# Mutating a nanobody against flagellar FliJ

The target was the flagellar FliJ protein from Sporolactobacillus: MGESYLDQLGNFLGIGVTTKERKRAKYQQLYQKLSMYVSQAEHDLTQINRMISSYSEVHVTKTKIPGIEFSASRQQVDERLQAKQKLLKNKLSEARTAKAQAKRAYEQYKHLAAEEDRKKR

The starting nanobody, numbered sequentially along its chain, was: QVQLQESGGGLVQAGGSLRLSCAASGSLEDFSVVGWYRQAPGKQRELVAVILLQIINYADSVKGRFTISRDNAKNTVYLQMDSLRPEDTAVYYCNAGNILNSKEQYWGQGTQVTVSS

The two are predicted to dock like this:
Amino acid sequence: MGESYLDQLGNFLGIGVTTKERKRAKYQQLYQKLSMYVSQAEHDLTQINRMISSYSEVHVTKTKIPGIEFSASRQQVDERLQAKQKLLKNKLSEARTAKAQAKRAYEQYKHLAAEEDRKKR
Amino acid sequence: QVQLQESGGGLVQAGGSLRLSCAASGSLEDFSVVGWYRQAPGKQRELVAVILLQIINYADSVKGRFTISRDNAKNTVYLQMDSLRPEDTAVYYCNAGNILNSKEQYWGQGTQVTVSS
Repeated sequence: MGESYLDQLGNFLGIGVTTKERKRAKYQQLYQKLSMYVSQAEHDLTQINRMISSYSEVHVTKTKIPGIEFSASRQQVDERLQAKQKLLKNKLSEARTAKAQAKRAYEQYKHLAAEEDRKKR
Repeated sequence: QVQLQESGGGLVQAGGSLRLSCAASGSLEDFSVVGWYRQAPGKQRELVAVILLQIINYADSVKGRFTISRDNAKNTVYLQMDSLRPEDTAVYYCNAGNILNSKEQYWGQGTQVTVSS
């Protein structure tokens, strides 16, 4: 049987050896933290998108040779913003997937913990 | 391919401090998970501290004593170890990986930390 996304996420966070109720609690907390991260990342991406749009409307003037340095400096800022945008988009995609996995793990261990309590192991 | 190299290990008296560094040959920012593991003689490798995206988690045995951080500009991850105990003696490994693909993981060669009583 191949390793599931649930196992991968738990391994990275050291959520392995513990009771089912404690796993439920840890995955619930992780889901909450990932939800906060996703919300902040979406806000940040919106701000970066607005900044990129603002820079794309700036004209380079032909007034003097120092304008070459102005163009290069603006180009450097634009490239840094686009790199931040790409990185944040990738992180947001990973975070959304991890958030969904954490929610499924929380629900799975909620069920398993309730079943364990009924059996009184 | 990313290469990770740990440094900062050594011999220290109990109660002392050390700071481990992990320098990467590629961009650590590209990884969603970076962290520190350790392996004591005769024991399995265990998680010490991890940064998953921006979420930090510690092993219970080191919580409150160790602090993980990173400096993306220097492409380096740190582990500040305070109030060291003899049971912290181990080889410490840096790790970087991706949440969605556990096969995309990279490990350093390790740095020895020895805590004398």

All structures and binding effects described here were predicted by computation, and none was measured in a laboratory.

Round 1. E29M and N57L replaced two polar nanobody residues. Glu29 had rested against FliJ Leu87 and made a backbone hydrogen bond to Lys91, while Asn57 had hydrogen-bonded to the backbone of FliJ Leu13. Predicted affinity was about the same, so the starting design remained the template, the best design so far. Met29 kept the backbone bond and Leu57 packed against Leu13, perhaps offsetting the lost contacts.

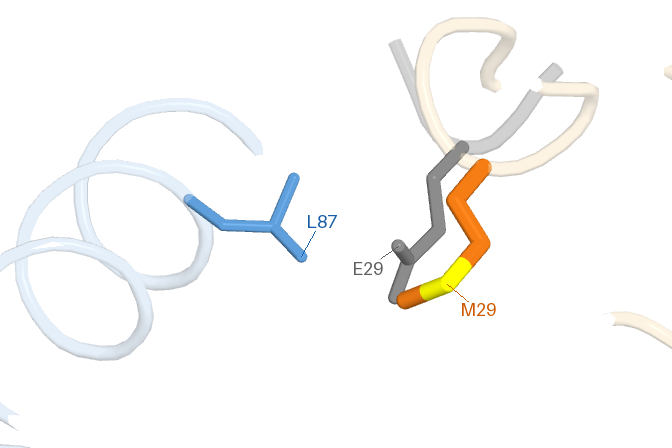
E29M beside FliJ Leu87, with the old side chain in gray, the new one in orange and the target in blue. These views use one predicted model apiece and draw its polar contacts as dashes; a bond that most other predictions lack is treated as absent in the text.

Round 2. I99V shortened a side chain in the nanobody's third binding loop, CDR3, that had touched FliJ Ala98. The mutation was expected to make little difference and was not kept. Val99 only grazed FliJ Glu94, Thr97 and Ala98, but the nanobody shifted and gained packing elsewhere against Tyr5, Phe12 and Glu94, which may have compensated.

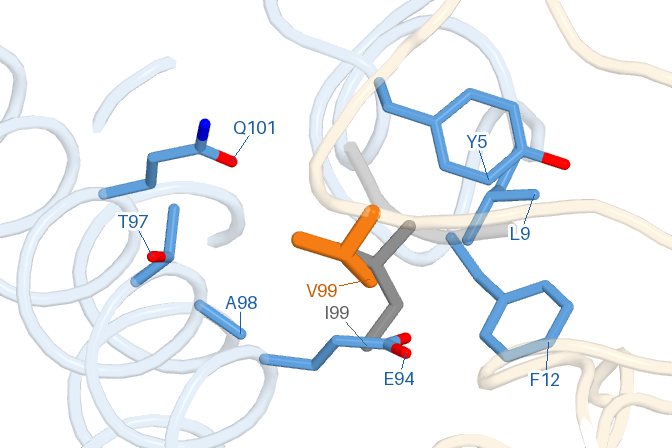
I99V with FliJ residues including Glu94, Thr97 and Ala98.

Round 3. S32P, L53I, I55V and I56T came together. Nanobody Ser32 had hydrogen-bonded to FliJ Glu94. In CDR2, Leu53 had packed against FliJ Tyr37, Lys91 and Ala95, Ile55 had met Lys33 and Leu34, and Ile56 had brushed Lys33. Predicted affinity was far lower, and the template stayed. No reliable binding arrangement emerged. Proline lacks serine's hydroxyl and constrains the backbone, but its effect could not be separated from the others.

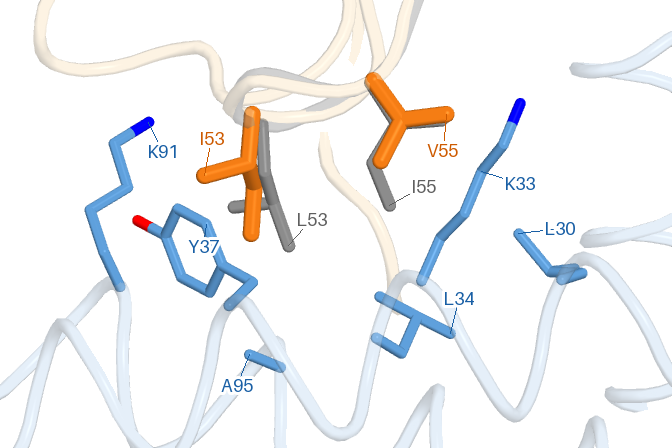
L53I and I55V overlaid on the template's pose, near FliJ Lys33, Leu34, Tyr37 and Lys91.

Round 4. F31E put an acid in place of Phe31 in CDR1, whose backbone had hydrogen-bonded to FliJ Lys91. This was expected to hurt greatly and was dropped. The variant could not be placed on FliJ with confidence. A backbone bond alone did not explain such sensitivity, though the aromatic ring may have supported the loop's shape.

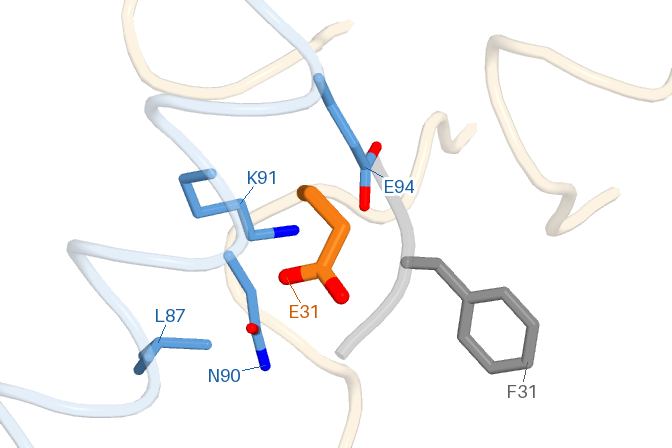
F31E overlaid on the template's pose, with FliJ Leu87, Asn90, Lys91 and Glu94.

Round 5. L100S exchanged a CDR3 leucine, which had lain against FliJ Glu94 and Thr97, for a small polar residue. Predicted affinity was higher, and the variant became the template. Ser100 hydrogen-bonded to Glu94 through both backbone and side chain. Nanobody Ser32 and Asn98 also gained packing against Glu94, as did Ala59 against FliJ Ile15. A hydroxyl probably suited the charged glutamate better than a hydrocarbon had.

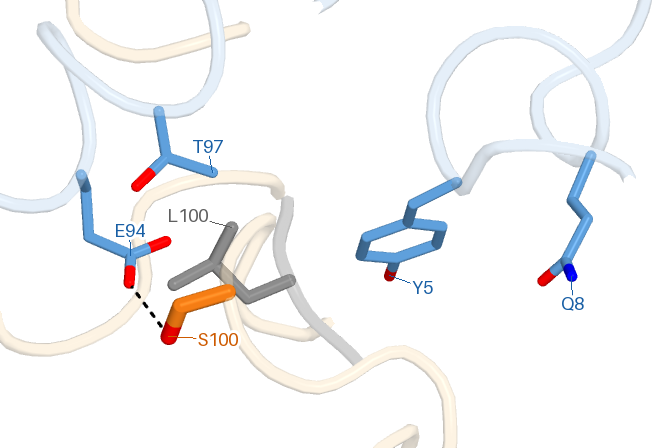
L100S with FliJ Tyr5, Gln8, Glu94 and Thr97.

Round 6. L53W and I55A enlarged one CDR2 side chain and shrank another. Leu53 had contacted FliJ Tyr37, Lys91 and Ala95, and Ile55 had contacted FliJ Phe12, Lys33 and Leu34. The pair was expected to hurt severely and was discarded. No dependable complex was modelled. Tryptophan may have crowded its site, alanine may have left a gap, or both.

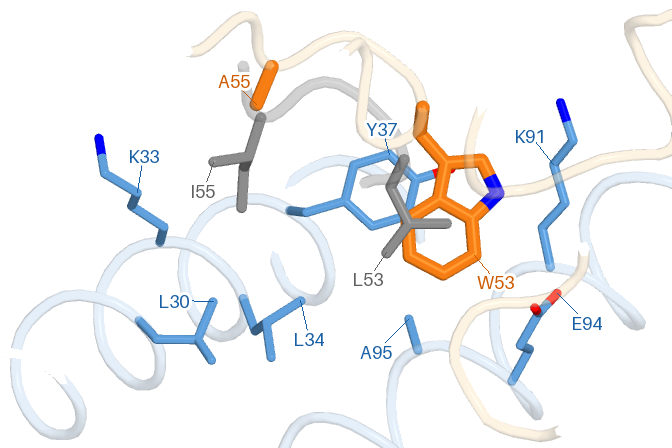
L53W and I55A among FliJ residues including Lys33, Leu34, Tyr37 and Ala95.

Round 7. L53R and I55W placed larger residues at the same nanobody positions, where leucine had faced FliJ Tyr37, Lys91 and Ala95 and isoleucine had faced Phe12, Lys33 and Leu34. With predicted affinity far lower, the template was unchanged. The binding geometry was uncertain, so contacts offered no explanation, although added charge and bulk could both disturb close hydrophobic packing.

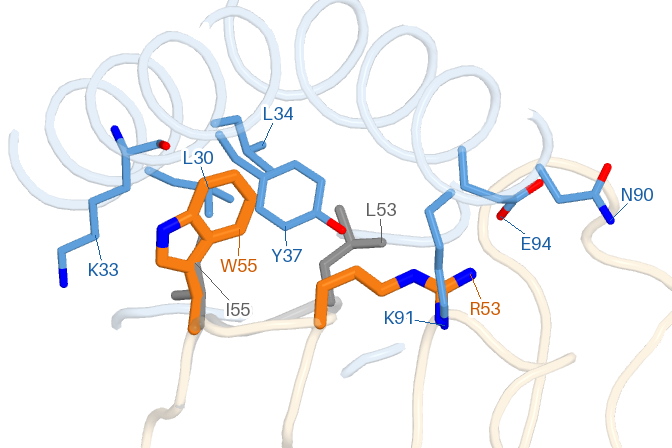
L53R and I55W overlaid on the template's pose, near FliJ Lys33, Leu34, Tyr37 and Lys91.

Round 8. A59S added a hydroxyl to nanobody Ala59, which had touched FliJ Ile15. Predicted affinity hardly moved, and alanine was retained. Ser59 lay against FliJ Phe12 instead, while nanobody Val50 reached FliJ Leu9 and Ser102 reached FliJ Ser4. These contacts seemed to be a roughly even trade.

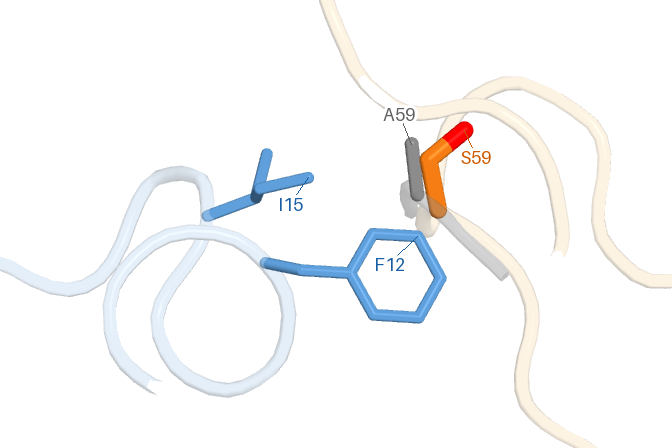
A59S with FliJ Phe12 and Ile15.

Round 9. L52Y and S102D changed nanobody Leu52, which had packed against FliJ Phe12, and Ser102, which had touched FliJ Tyr5. Predicted affinity was much lower, and neither was kept. Tyr52 met FliJ Leu9 and Ala98, while Asp102 touched FliJ Ser4 and hydrogen-bonded to the Tyr5 backbone. However, nanobody Glu29, Phe31 and Ala59 lost their respective contacts with Leu87, Lys91 and Ile15. Accommodating the new residues may have loosened CDR1's hold.

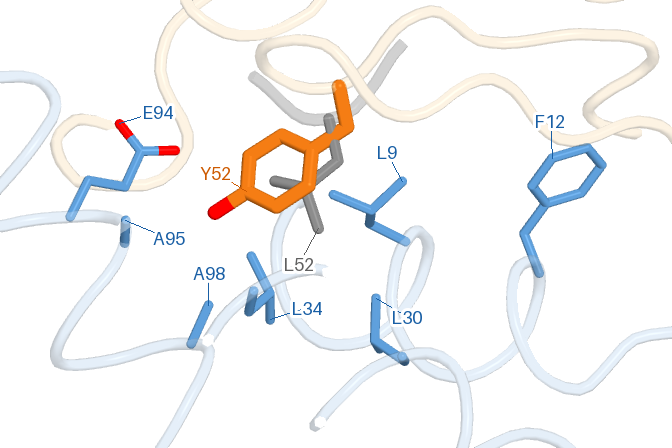
L52Y with FliJ residues including Leu9, Phe12 and Ala98.

Round 10. L53R alone replaced the nanobody leucine lying against FliJ Tyr37, Lys91 and Ala95. It was expected to hurt greatly, so leucine stayed. No trustworthy arrangement was found, showing that arginine could disrupt the model without any mutation at position 55. A long, positive side chain probably fitted poorly in a largely nonpolar site beside Lys91.

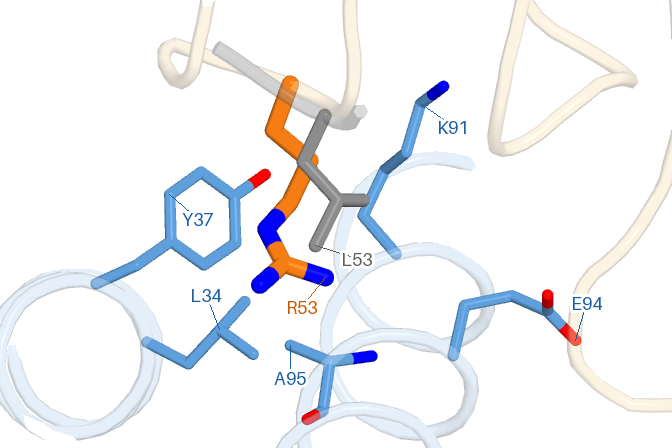
L53R overlaid on the template's pose, with FliJ Leu34, Tyr37, Lys91, Glu94 and Ala95.

Round 11. F31D and N57L altered nanobody Phe31, with its backbone bond to FliJ Lys91, and Asn57, which had hydrogen-bonded to the backbone of FliJ Phe12 and Leu13. Far lower predicted affinity ruled the pair out. New contacts could not be assigned reliably. F31D was the likelier cause, since an acid there had been damaging in round 4 and N57L had been tolerated in round 1.

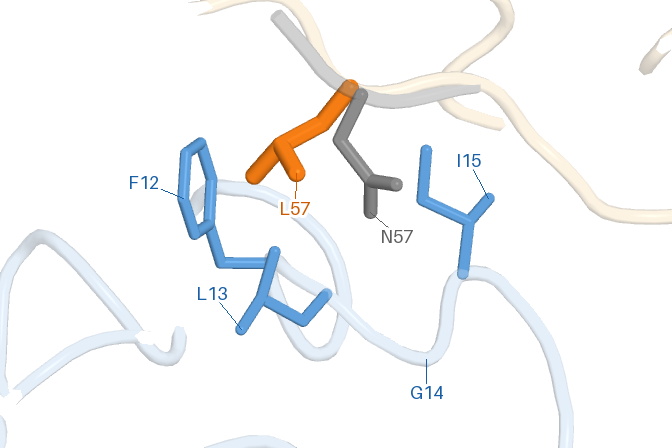
N57L overlaid on the template's pose, beside FliJ Phe12, Leu13, Gly14 and Ile15.

Round 12. D30E, I56E, N57Q and I99V spanned all three binding loops. Asp30 had grazed FliJ Leu87 and Lys91, Ile56 had lacked a steady partner, and Asn57 had bonded to the backbone of FliJ Phe12 and Leu13. Ile99 had touched FliJ Tyr5, Leu6, Thr97 and Ala98, with a backbone bond to Glu94. The combination was expected to help, and all four entered the template. Glu30 brushed Lys91, Glu56 remained free, Gln57 rested on FliJ Gly14, and Val99 kept the contacts with Glu94, Thr97 and Ala98. Nanobody Ala59 left FliJ Ile15, but Leu52 gained packing against FliJ Leu34 and Asp60 a salt bridge to FliJ Lys26. Those indirect gains may have mattered, though no single mutation could be credited.

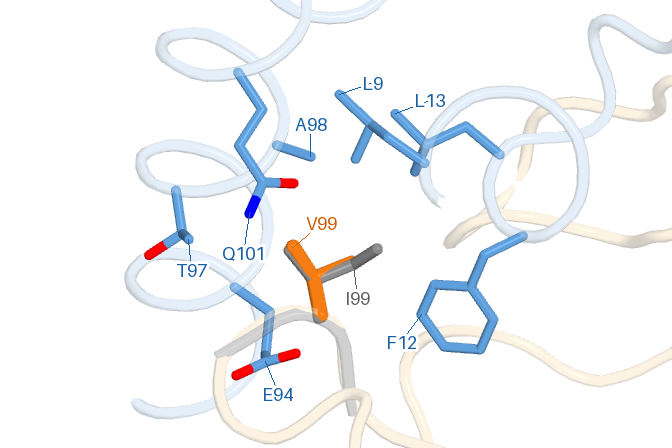
I99V with FliJ residues including Phe12, Glu94, Thr97 and Ala98.

Round 13. E29D, L52I, I55G and Q57D were combined. Nanobody Glu29 had contacted FliJ Leu87 and Lys91, and Gln57 had touched Gly14. Leu52 and Ile55 had shared FliJ Leu30 and Leu34, with the former also reaching Leu13 and Ala98 and the latter Lys33. Predicted affinity was far lower, and the set was rejected. The nanobody shifted, with Ile52 against FliJ Leu9, Leu34 and Tyr37 and Gly55 scarcely reaching that tyrosine. Asp29 and Asp57 formed salt bridges to Lys91 and Lys33, respectively, but nanobody Asp60 lost its bridges to Arg22 and Lys26, and Phe31 its backbone bond. The new charge pairs apparently could not repay these losses and the missing Ile55 packing.

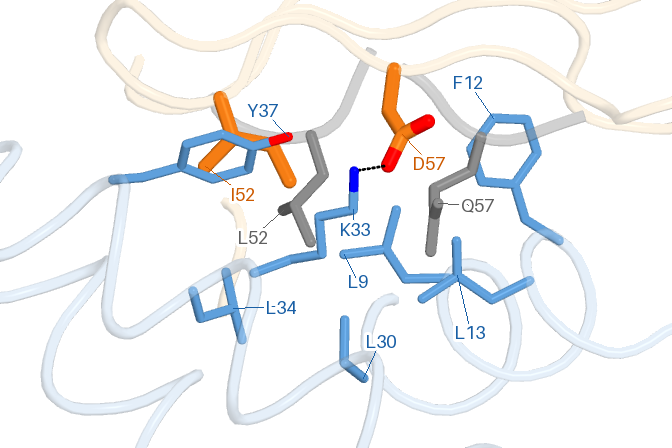
L52I and Q57D with FliJ residues including Leu9, Phe12, Lys33, Leu34 and Tyr37.

Round 14. L53M substituted a flexible, unbranched side chain for the nanobody leucine touching FliJ Tyr37, Lys91 and Ala95. This mutation was expected to hurt, and the template stood. Met53 kept Tyr37 and Ala95 but contacted Glu94 in place of Lys91, and nanobody Phe31 lost its bond to Lys91. Because methionine is also hydrophobic, the result suggested that leucine's shape mattered.

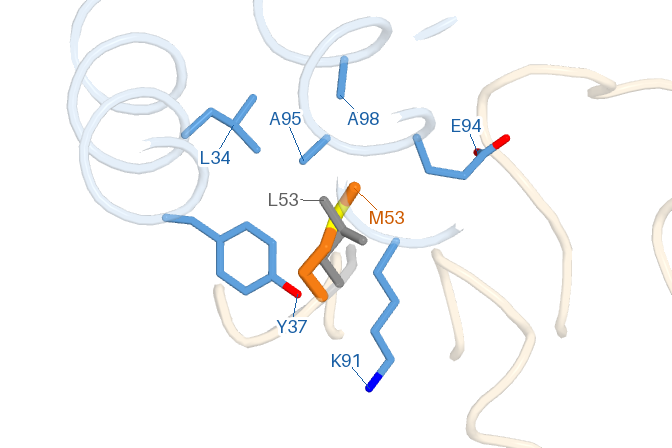
L53M with FliJ residues including Tyr37, Lys91, Glu94 and Ala95.

Round 15. L53F and N95G changed nanobody Leu53, still against FliJ Tyr37, Lys91 and Ala95, and Asn95, which had only skimmed FliJ Phe12. Predicted affinity was much lower, so both were left behind. Phe53 packed against FliJ Leu34, Tyr37, Glu94 and Ala95, while Gly95 had no stable contact. Nanobody Leu52 lost its packing against Leu30 and Leu34, as did Ser32 against Glu94. The ring may have displaced its neighbors, although glycine could also have loosened CDR3.

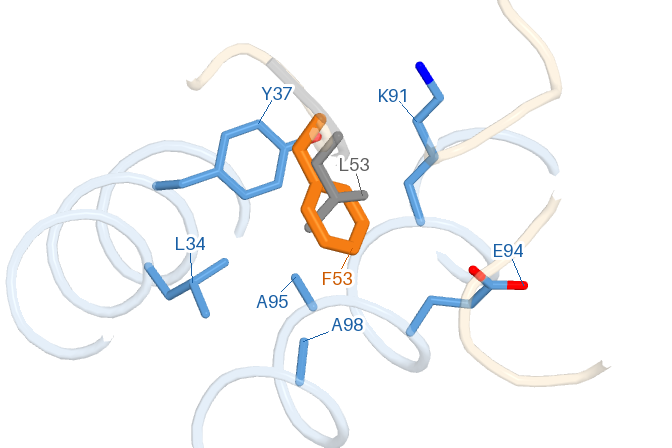
L53F with FliJ residues including Leu34, Tyr37, Glu94 and Ala95.

Round 16. L53W, I55L, N95D and S102M were tried together. Nanobody Leu53 had met FliJ Tyr37, Lys91 and Ala95, and Ile55 had met Leu30, Lys33 and Leu34. Ser102 had rested on FliJ Phe12, which Asn95 had lightly touched. The set was expected to hurt severely and was not adopted. Without a credible model of the complex, the cause remained open, though a large residue at position 53 was again a suspect.

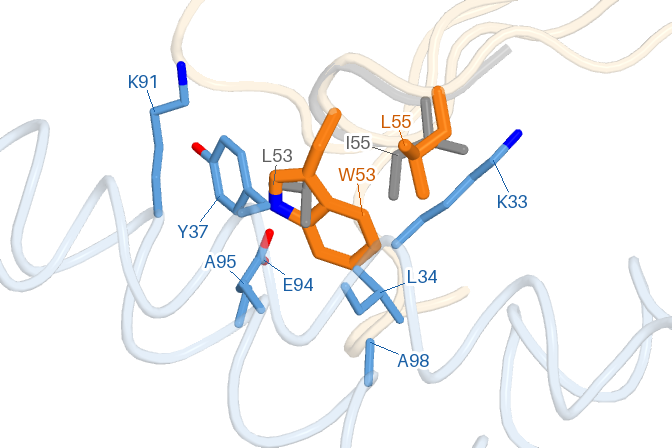
L53W and I55L with FliJ residues including Lys33, Leu34, Tyr37 and Lys91.

Round 17. V33I and S102P changed two nanobody residues that had both packed against FliJ Phe12. Predicted affinity was higher, and both joined the template. Ile33 and Pro102 kept that contact, and Ile33 also reached FliJ Leu13. The extra carbon may have improved hydrophobic packing, and proline may have steadied CDR3, but neither mutation was tested alone.

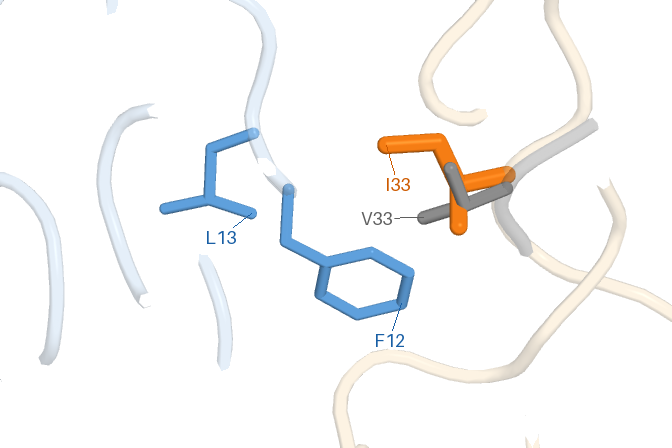
V33I beside FliJ Phe12 and Leu13.

Round 18. N95S and S100T replaced nanobody Asn95, in marginal contact with FliJ Phe12, and Ser100, hydrogen-bonded to FliJ Glu94. Predicted affinity was essentially unchanged, and the template was retained. Ser95 had no steady partner. Thr100 preserved the hydrogen bonds and added packing against Glu94 and Thr97, while nanobody Leu53 lost a contact with Glu94. Threonine's hydroxyl probably did the same job as serine's.

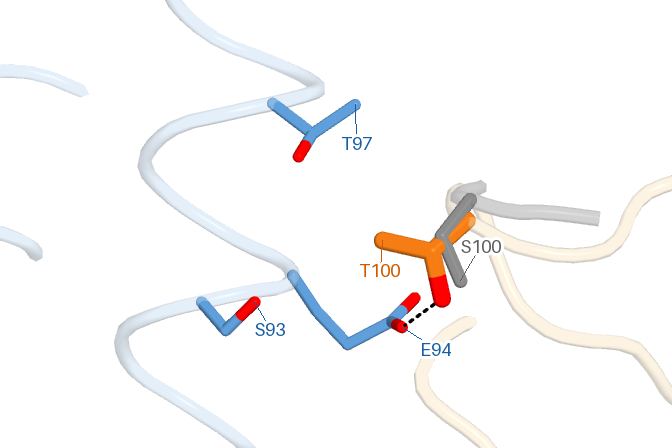
S100T with FliJ Ser93, Glu94 and Thr97.

The best design overall came from round 17 and carried D30E, V33I, I56E, N57Q, I99V, L100S and S102P. Its predicted affinity was far higher than that of the starting nanobody, and its interface was modelled with confidence.

Its sequence was: QVQLQESGGGLVQAGGSLRLSCAASGSLEEFSIVGWYRQAPGKQRELVAVILLQIEQYADSVKGRFTISRDNAKNTVYLQMDSLRPEDTAVYYCNAGNVSNPKEQYWGQGTQVTVSS

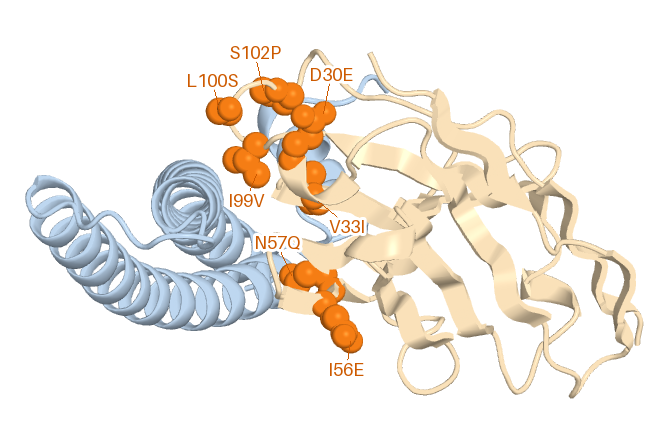
The final complex, with FliJ in pale blue, the nanobody in pale orange and the side chains that differ from the start as orange spheres.

The predictions favored medium-sized, branched hydrophobic residues in CDR2: Leu53 against FliJ Tyr37, Lys91, Glu94 and Ala95, with Leu52 and Ile55 against FliJ Leu30 and Leu34. Around FliJ Glu94 they favored hydrogen bonds, supplied by nanobody Ser32, the Val99 backbone and a small hydroxyl-bearing residue at position 100. The best model also covered FliJ Phe12 with nanobody Ile33, Pro102 and Gln105, paired the acidic Asp60 with FliJ Arg22 and Lys26, and held FliJ Lys91 through the backbones of Glu29 and Phe31.

The predictions argued most clearly against an acid at nanobody position 31 and against replacing Leu53, where even methionine was expected to hurt. Mutations of Leu52 and Ile55 also looked unfavorable, though they were seen only alongside others. New contacts, salt bridges included, were not favored when they came at the cost of the established CDR2 packing or the CDR1 hold on FliJ Lys91.